# Reading a minibinder's interface with a YaeB-family methyltransferase

The starting design is a 64-residue, four-helix minibinder set against a putative YaeB-family methyltransferase from Alphaproteobacteria.

Target: MTDAMQLLTLPTGTFEITPIGVVRTGFSEVSDCPMSGRRNATASRIEIAPEYQAALHNIALASHLWVLYWLHRSDRNARVRRARGNQVARGVFASRAPNRPNPIGLSAVQLLDHTDGILTISGLDCIDGTPVVDLKPVVPQEDARPDATIRW

Starting design: MEISDLRYLQNLAAQAHSDKDVVKFVKRFFPDDLEEFEELLAENGGNPVNAAVDLIEDLIDEAS

Binder helix 1 lies across the target's M35, L71, P98, C126 and I127. Helix 2 follows target residues E29 to M35, while helix 4 runs past the target's P98 and N99 toward its arginines R81, R82 and R84.

Every structure and every change in binding here is computed, not measured. Each round makes a few swaps in the parent, the best design so far, and they carry forward only if predicted binding improves.

## Helix 1 and its neighbours

Problem 1. What does A14G+D21E+F29Y do to the starting design?

Solution. Predicted binding is much weaker. In the parent, A14 touches the target's L71 and P98, D21 hydrogen-bonds to target V30 and S31, and F29 rests on target P34 and M35. The variant cannot be placed reliably, so its contacts offer no explanation.

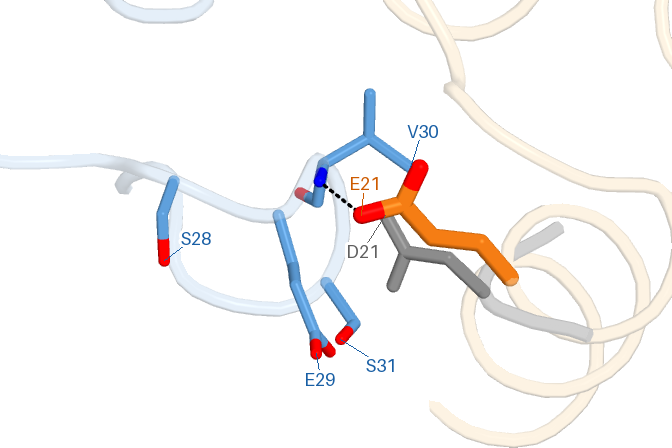
D21E beside target E29, V30 and S31, with the old side chain gray, the new one orange and target residues blue. These views use one predicted model apiece and draw its polar contacts as dashes; some don't hold up in repeat predictions, and the text doesn't count them.

Problem 2. How does Y8K+H17N fare?

Solution. It is predicted to bind more tightly and becomes the parent. K8 gives up tyrosine's packing on target P34 to S36, while residue 17 moves its hydrogen bond from the target backbone at D128 to S28. Binder L12, Q15 and F29 gain contacts with target F27, H72 and C33, respectively. Better overall seating may outweigh the lost ring, but neither swap can be credited alone.

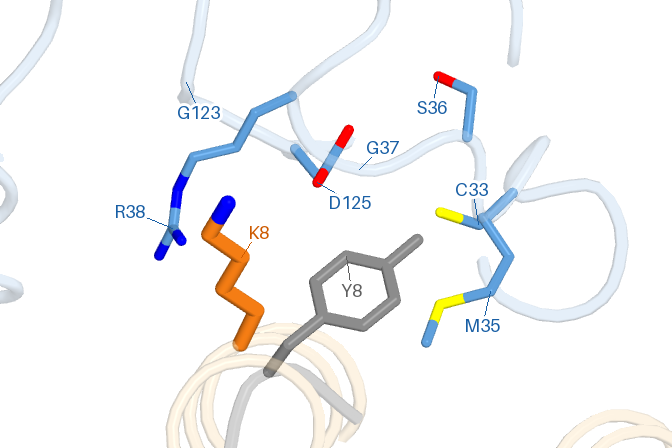
Y8K near target M35, S36, G123 and D125.

Problem 3. With K8 and N17 in place, what follows from M1Y+L12A+A14T?

Solution. Predicted binding is about the same, so the parent stays. Residue 1 remains off the interface. A12 loses most of leucine's packing around target V30, C33 and C126, whereas T14 keeps its backbone bond to target R73 and adds target S74. The contacts leave unclear why the losses cost so little.

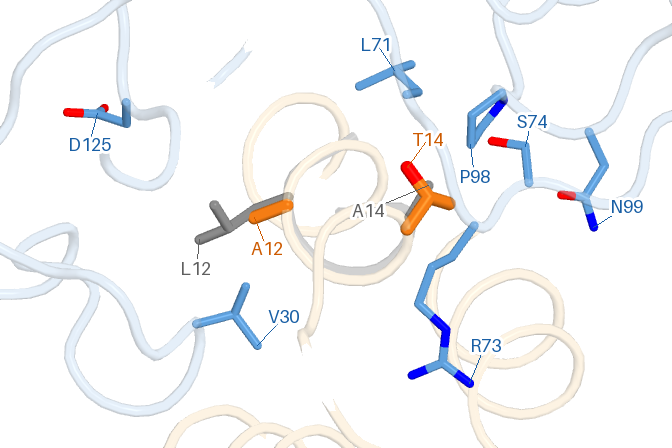
L12A and A14T among target V30, R73, S74 and P98.

Problem 4. Does K8L+L9I+D54E help or hurt?

Solution. It is expected to hurt. L8 reaches target R38, but I9 loses leucine's contact with target M35, perhaps because isoleucine branches closer to the backbone. Residue 54 only grazes target R81 either way.

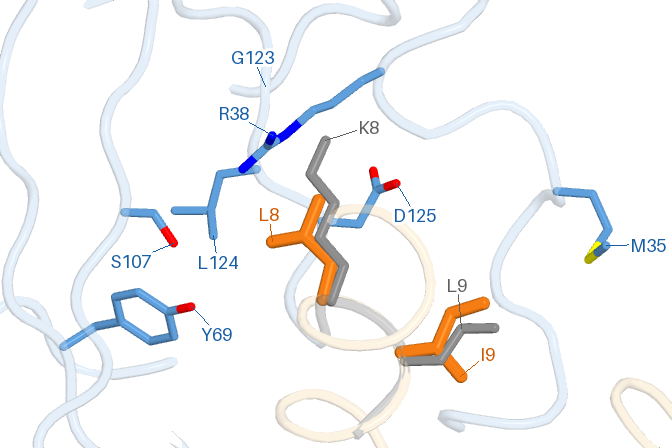
K8L and L9I near target M35, R38 and D125.

## Around the target's R73 loop

Problem 5. What happens with S4W+Q15A+N17D?

Solution. This variant is predicted to bind far more weakly. W4 finds target R39, and D17 trades target S28 for H72 and R73. Alanine at 15, however, cannot replace glutamine's hydrogen bonds to the target's T130 and I127 backbone, a plausible source of the loss.

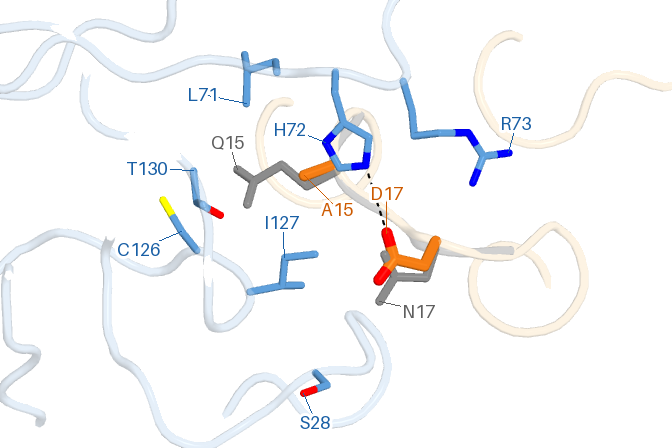
Q15A and N17D with target S28, H72, R73, I127 and T130.

Problem 6. What would you expect of A14I+N50D?

Solution. Predicted binding is weaker. I14 gains packing on target L71 and S74 but loses the backbone bond to target R73. D50 loses asparagine's hydrogen bonds to target D75 and N99. Aspartate lacks the amide's donor group, and its charge may repel that target aspartate.

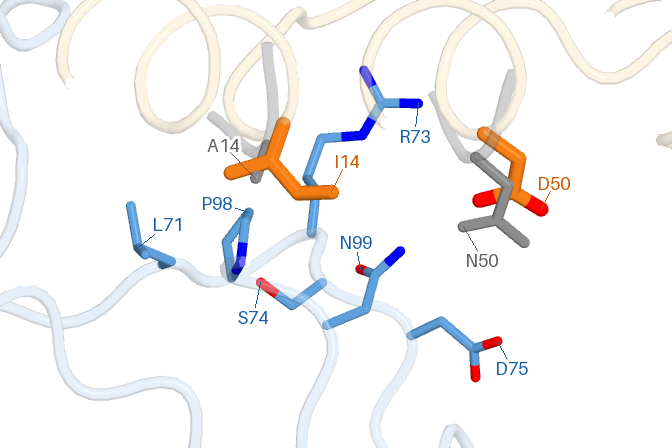
A14I and N50D beside target L71, R73, D75 and N99.

Problem 7. Where does S4D+N50Q+V53I lead?

Solution. It is expected to enhance affinity, and all three swaps join the parent. The longer Q50 keeps a hydrogen bond to target N99 and exchanges target D75 for the R73 backbone. I53, one carbon larger than valine, extends its packing from target P98 to N99. D4 makes no lasting contact, so the added reach on helix 4 is the likelier explanation, though no swap is tested alone.

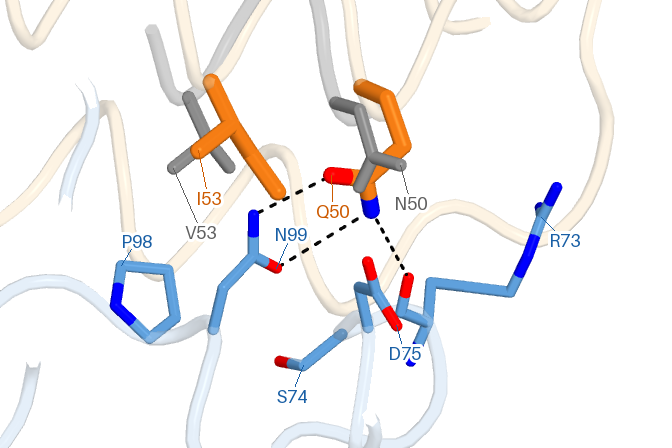
N50Q and V53I against target R73, D75, P98 and N99.

Problem 8. How does this parent respond to A14Q+Q15L+S18F?

Solution. Predicted binding weakens sharply. Q14 bonds to target S74 but forfeits the backbone pairing with target H72 and R73. L15 packs where glutamine does, without its hydrogen bonds, and F18, like serine, merely brushes target R73. Packing seems a poor substitute for these polar links.

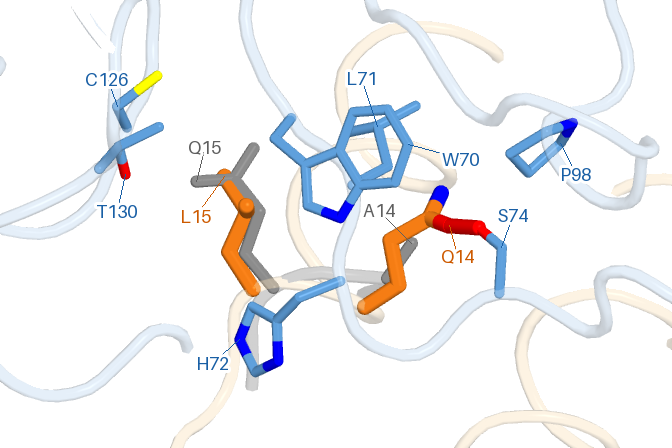
A14Q and Q15L among target L71, H72, S74 and T130.

## The arginine patch and the central contacts

Problem 9. What comes of N11M+E57H+D58A?

Solution. The swaps are expected to reduce affinity greatly. M11 adds packing on target A97 and P98. However, H57 holds target R81 by a hydrogen bond in place of a salt bridge, and A58 loses the salt bridges to target R82 and R84. Removing acids opposite a positive patch probably outweighs the added packing.

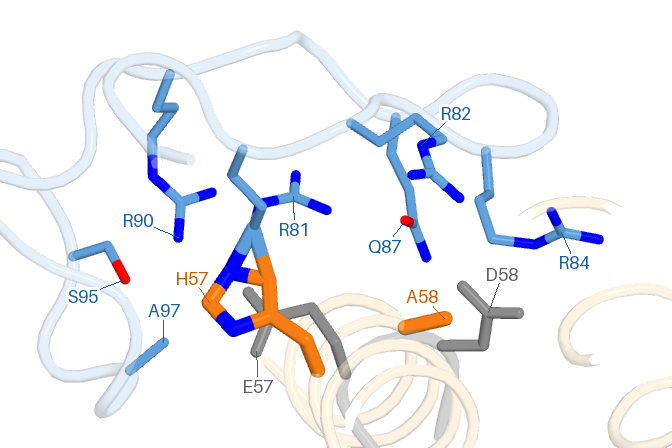
E57H and D58A facing target R81, R82, R84 and Q87.

Problem 10. How does K8Q+Q15Y+R28S compare with the parent?

Solution. It is predicted to bind much more weakly. Y15 shifts toward target G129 and P131, giving up glutamine's bonds to target I127 and T130. Serine at 28 appears too short for arginine's bonds to the target backbone at S31 and C33, and Q8 leaves target M35.

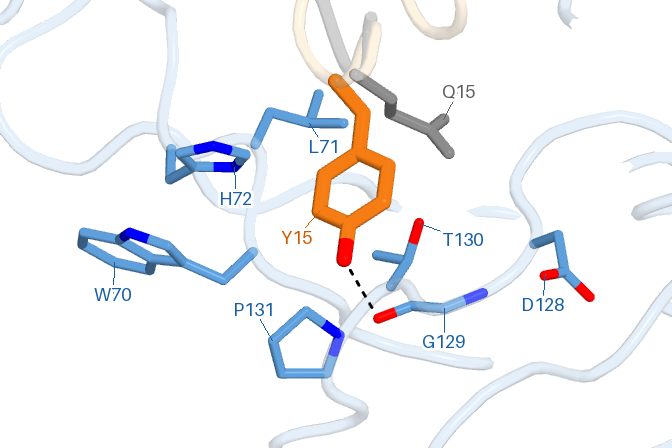
Q15Y near target H72, G129, T130 and P131.

Problem 11. Binder D21 sits near a like charge, target E29. What does D5I+K8L+D21R do?

Solution. Predicted binding is far weaker. R21 does form a salt bridge with target E29, but loses aspartate's hydrogen bonds to target V30 and S31, which may matter more than matching charges. Meanwhile I5 stays on target M35 and L8 slips off it.

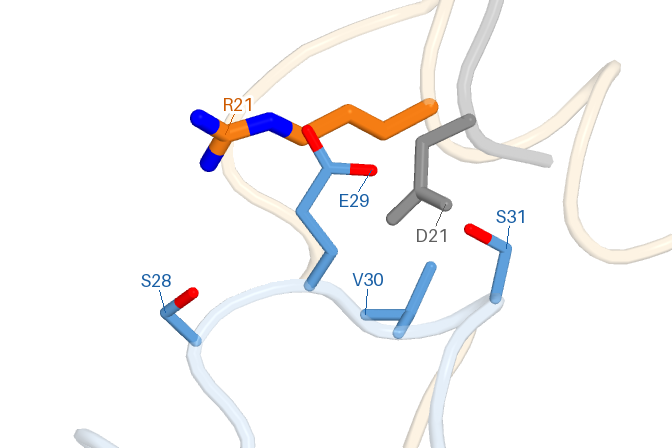
D21R beside target E29, V30 and S31.

Problem 12. What is the effect of A14L+D58S?

Solution. The pair is expected to reduce affinity. L14 packs more widely but loses the backbone bond to target H72, and binder I53 lifts off target P98 and N99, which suggests crowding. S58 cannot keep the salt bridges to target R82 and R84, although binder E39 picks up the latter.

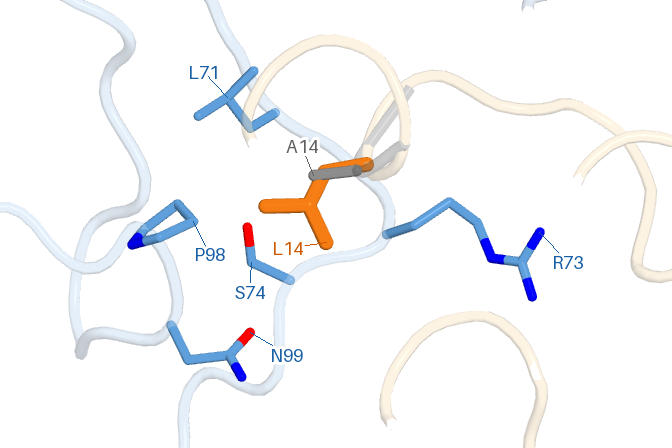
A14L among target L71, R73, S74 and P98.

## Along the target's V30 to M35 stretch

Problem 13. Which way does D5E+F29R+D58E go?

Solution. Toward weaker predicted binding. E5 moves to target S36 and G37, and R29 leaves target C33 for M35, which binder K8 and L9 no longer touch. E58 keeps the salt bridge to target R84 but not R82, hinting that length matters as well as charge.

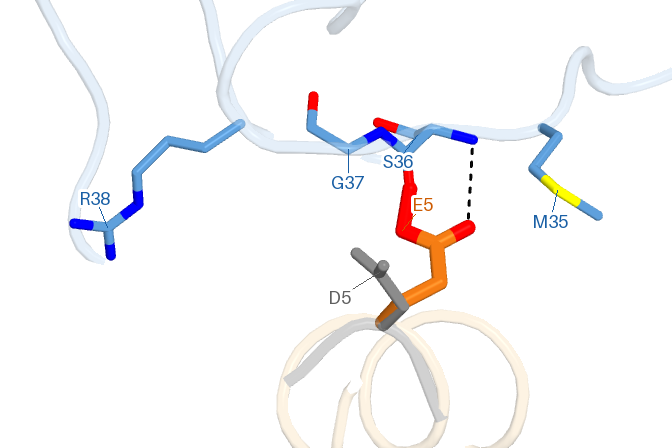
D5E alongside target M35, S36 and G37.

Problem 14. What about L12Q+F29M?

Solution. These swaps are expected to hurt considerably. Q12 exchanges packing on target V30, C33 and C126 for a bond to the target's D125 backbone. M29 moves onto target M35 as binder D5, K8 and L9 leave it. Since round 3 tolerates alanine at 12, lost leucine packing seems insufficient as a cause; a polar group in a greasy site, or the rearrangement, may contribute.

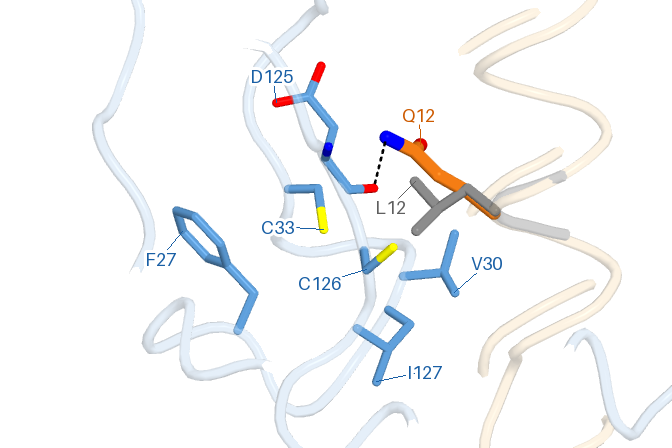
L12Q amid target V30, C33, D125 and C126.

Problem 15. How does S18A+F25Q turn out?

Solution. It is predicted to bind more weakly. A18 still skims target R73 and Q25 still lies on target V30 and S31, though binder K8 loses target M35. The contacts explain little; an aromatic ring may simply cover the valine better than an amide does.

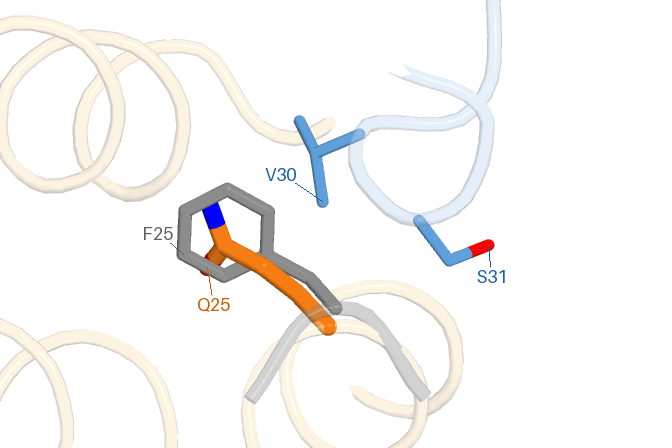
F25Q against target V30 and S31.

Problem 16. What does R7H+K8L+R28Q bring?

Solution. Predicted binding is weaker. L8 keeps target M35 and adds target D125, but H7 loses target R96. Q28 retains the bond to the target backbone at S31 while dropping the one at C33. Arginine's reach may be useful at both 7 and 28.

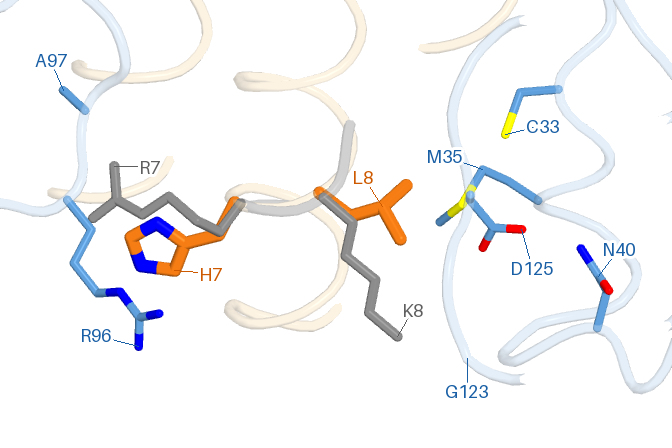
R7H and K8L near target M35, R96 and D125.

## Between the target's L71 and T130

Problem 17. What results from A13Q+Q15H+L40Y?

Solution. Affinity is expected to fall steeply. Q13 makes only glancing contact. H15 bonds to the target's W70 backbone instead of target I127 and T130. Y40 engages target R84, while the salt bridges from binder E36 to target R84 and binder D58 to target R82 disappear. Either region could be responsible.

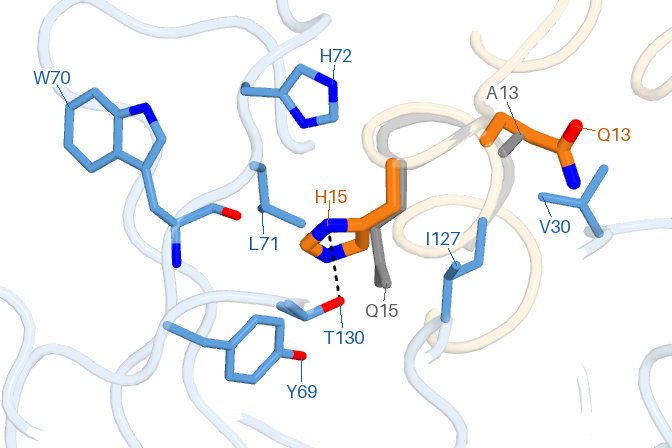
A13Q and Q15H with target V30, W70, L71, I127 and T130.

Problem 18. What does Q15L+D21A change?

Solution. The variant is predicted to bind more weakly. L15 packs broadly, including on target H72 and T130, and A21 still touches target E29, but the hydrogen bonds at both positions are gone. Nonpolar side chains seem unable to satisfy the target's polar groups here.

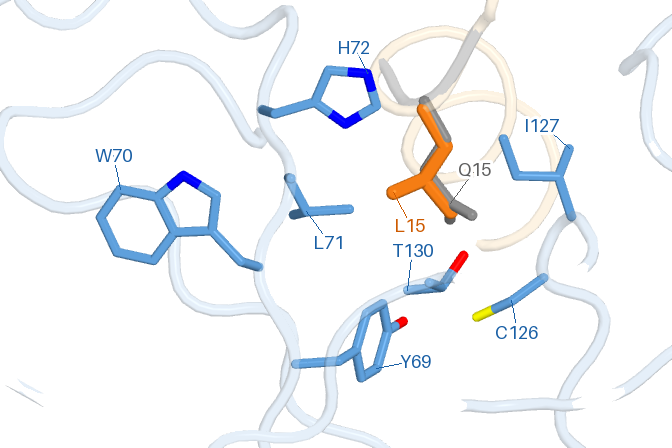
Q15L among target L71, H72, C126, I127 and T130.

## The whole interface

The best design comes from round 7. It carries S4D+Y8K+H17N+N50Q+V53I, has a confidently modelled interface, and is predicted to bind far more tightly than the start.

Final design: MEIDDLRKLQNLAAQANSDKDVVKFVKRFFPDDLEEFEELLAENGGNPVQAAIDLIEDLIDEAS

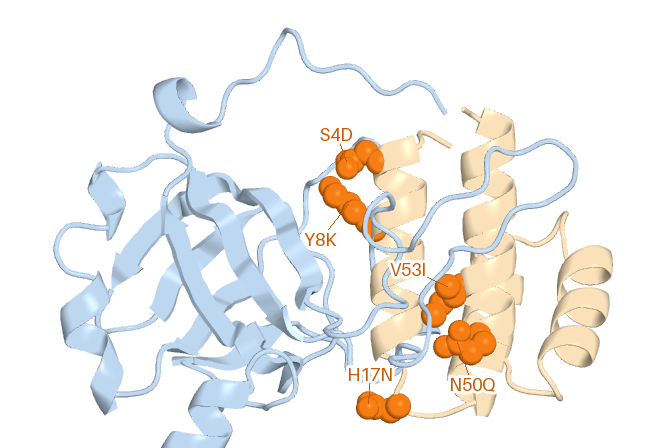
The final complex, with the target pale blue, the binder pale orange and side chains that differ from the start as orange spheres.

What does this target want from a binder? Because the swaps always come in groups, each preference is an inference. At the centre, the predictions favor glutamine at 15, whose amide bonds to target I127 and T130, beside a small residue at 14 that lets the backbones pair. Alanine serves there, and threonine appears tolerable.

Along target V30 to M35, they favor nonpolar L9, L12 and F25, with D21 and R28 supplying hydrogen bonds to the target backbone. K8 and N17 are favored as a pair. On helix 4, they favor the longer amide of Q50 and the bulk of I53 near target N99, then acids, especially E57 and D58, facing the arginine patch.

The predictions argue against replacing Q15, putting bulk at 14, making 12 or 25 polar, shortening R28, or removing the acids at 21, 57 and 58. Extra packing seldom appears to repay a lost hydrogen bond or salt bridge at these positions.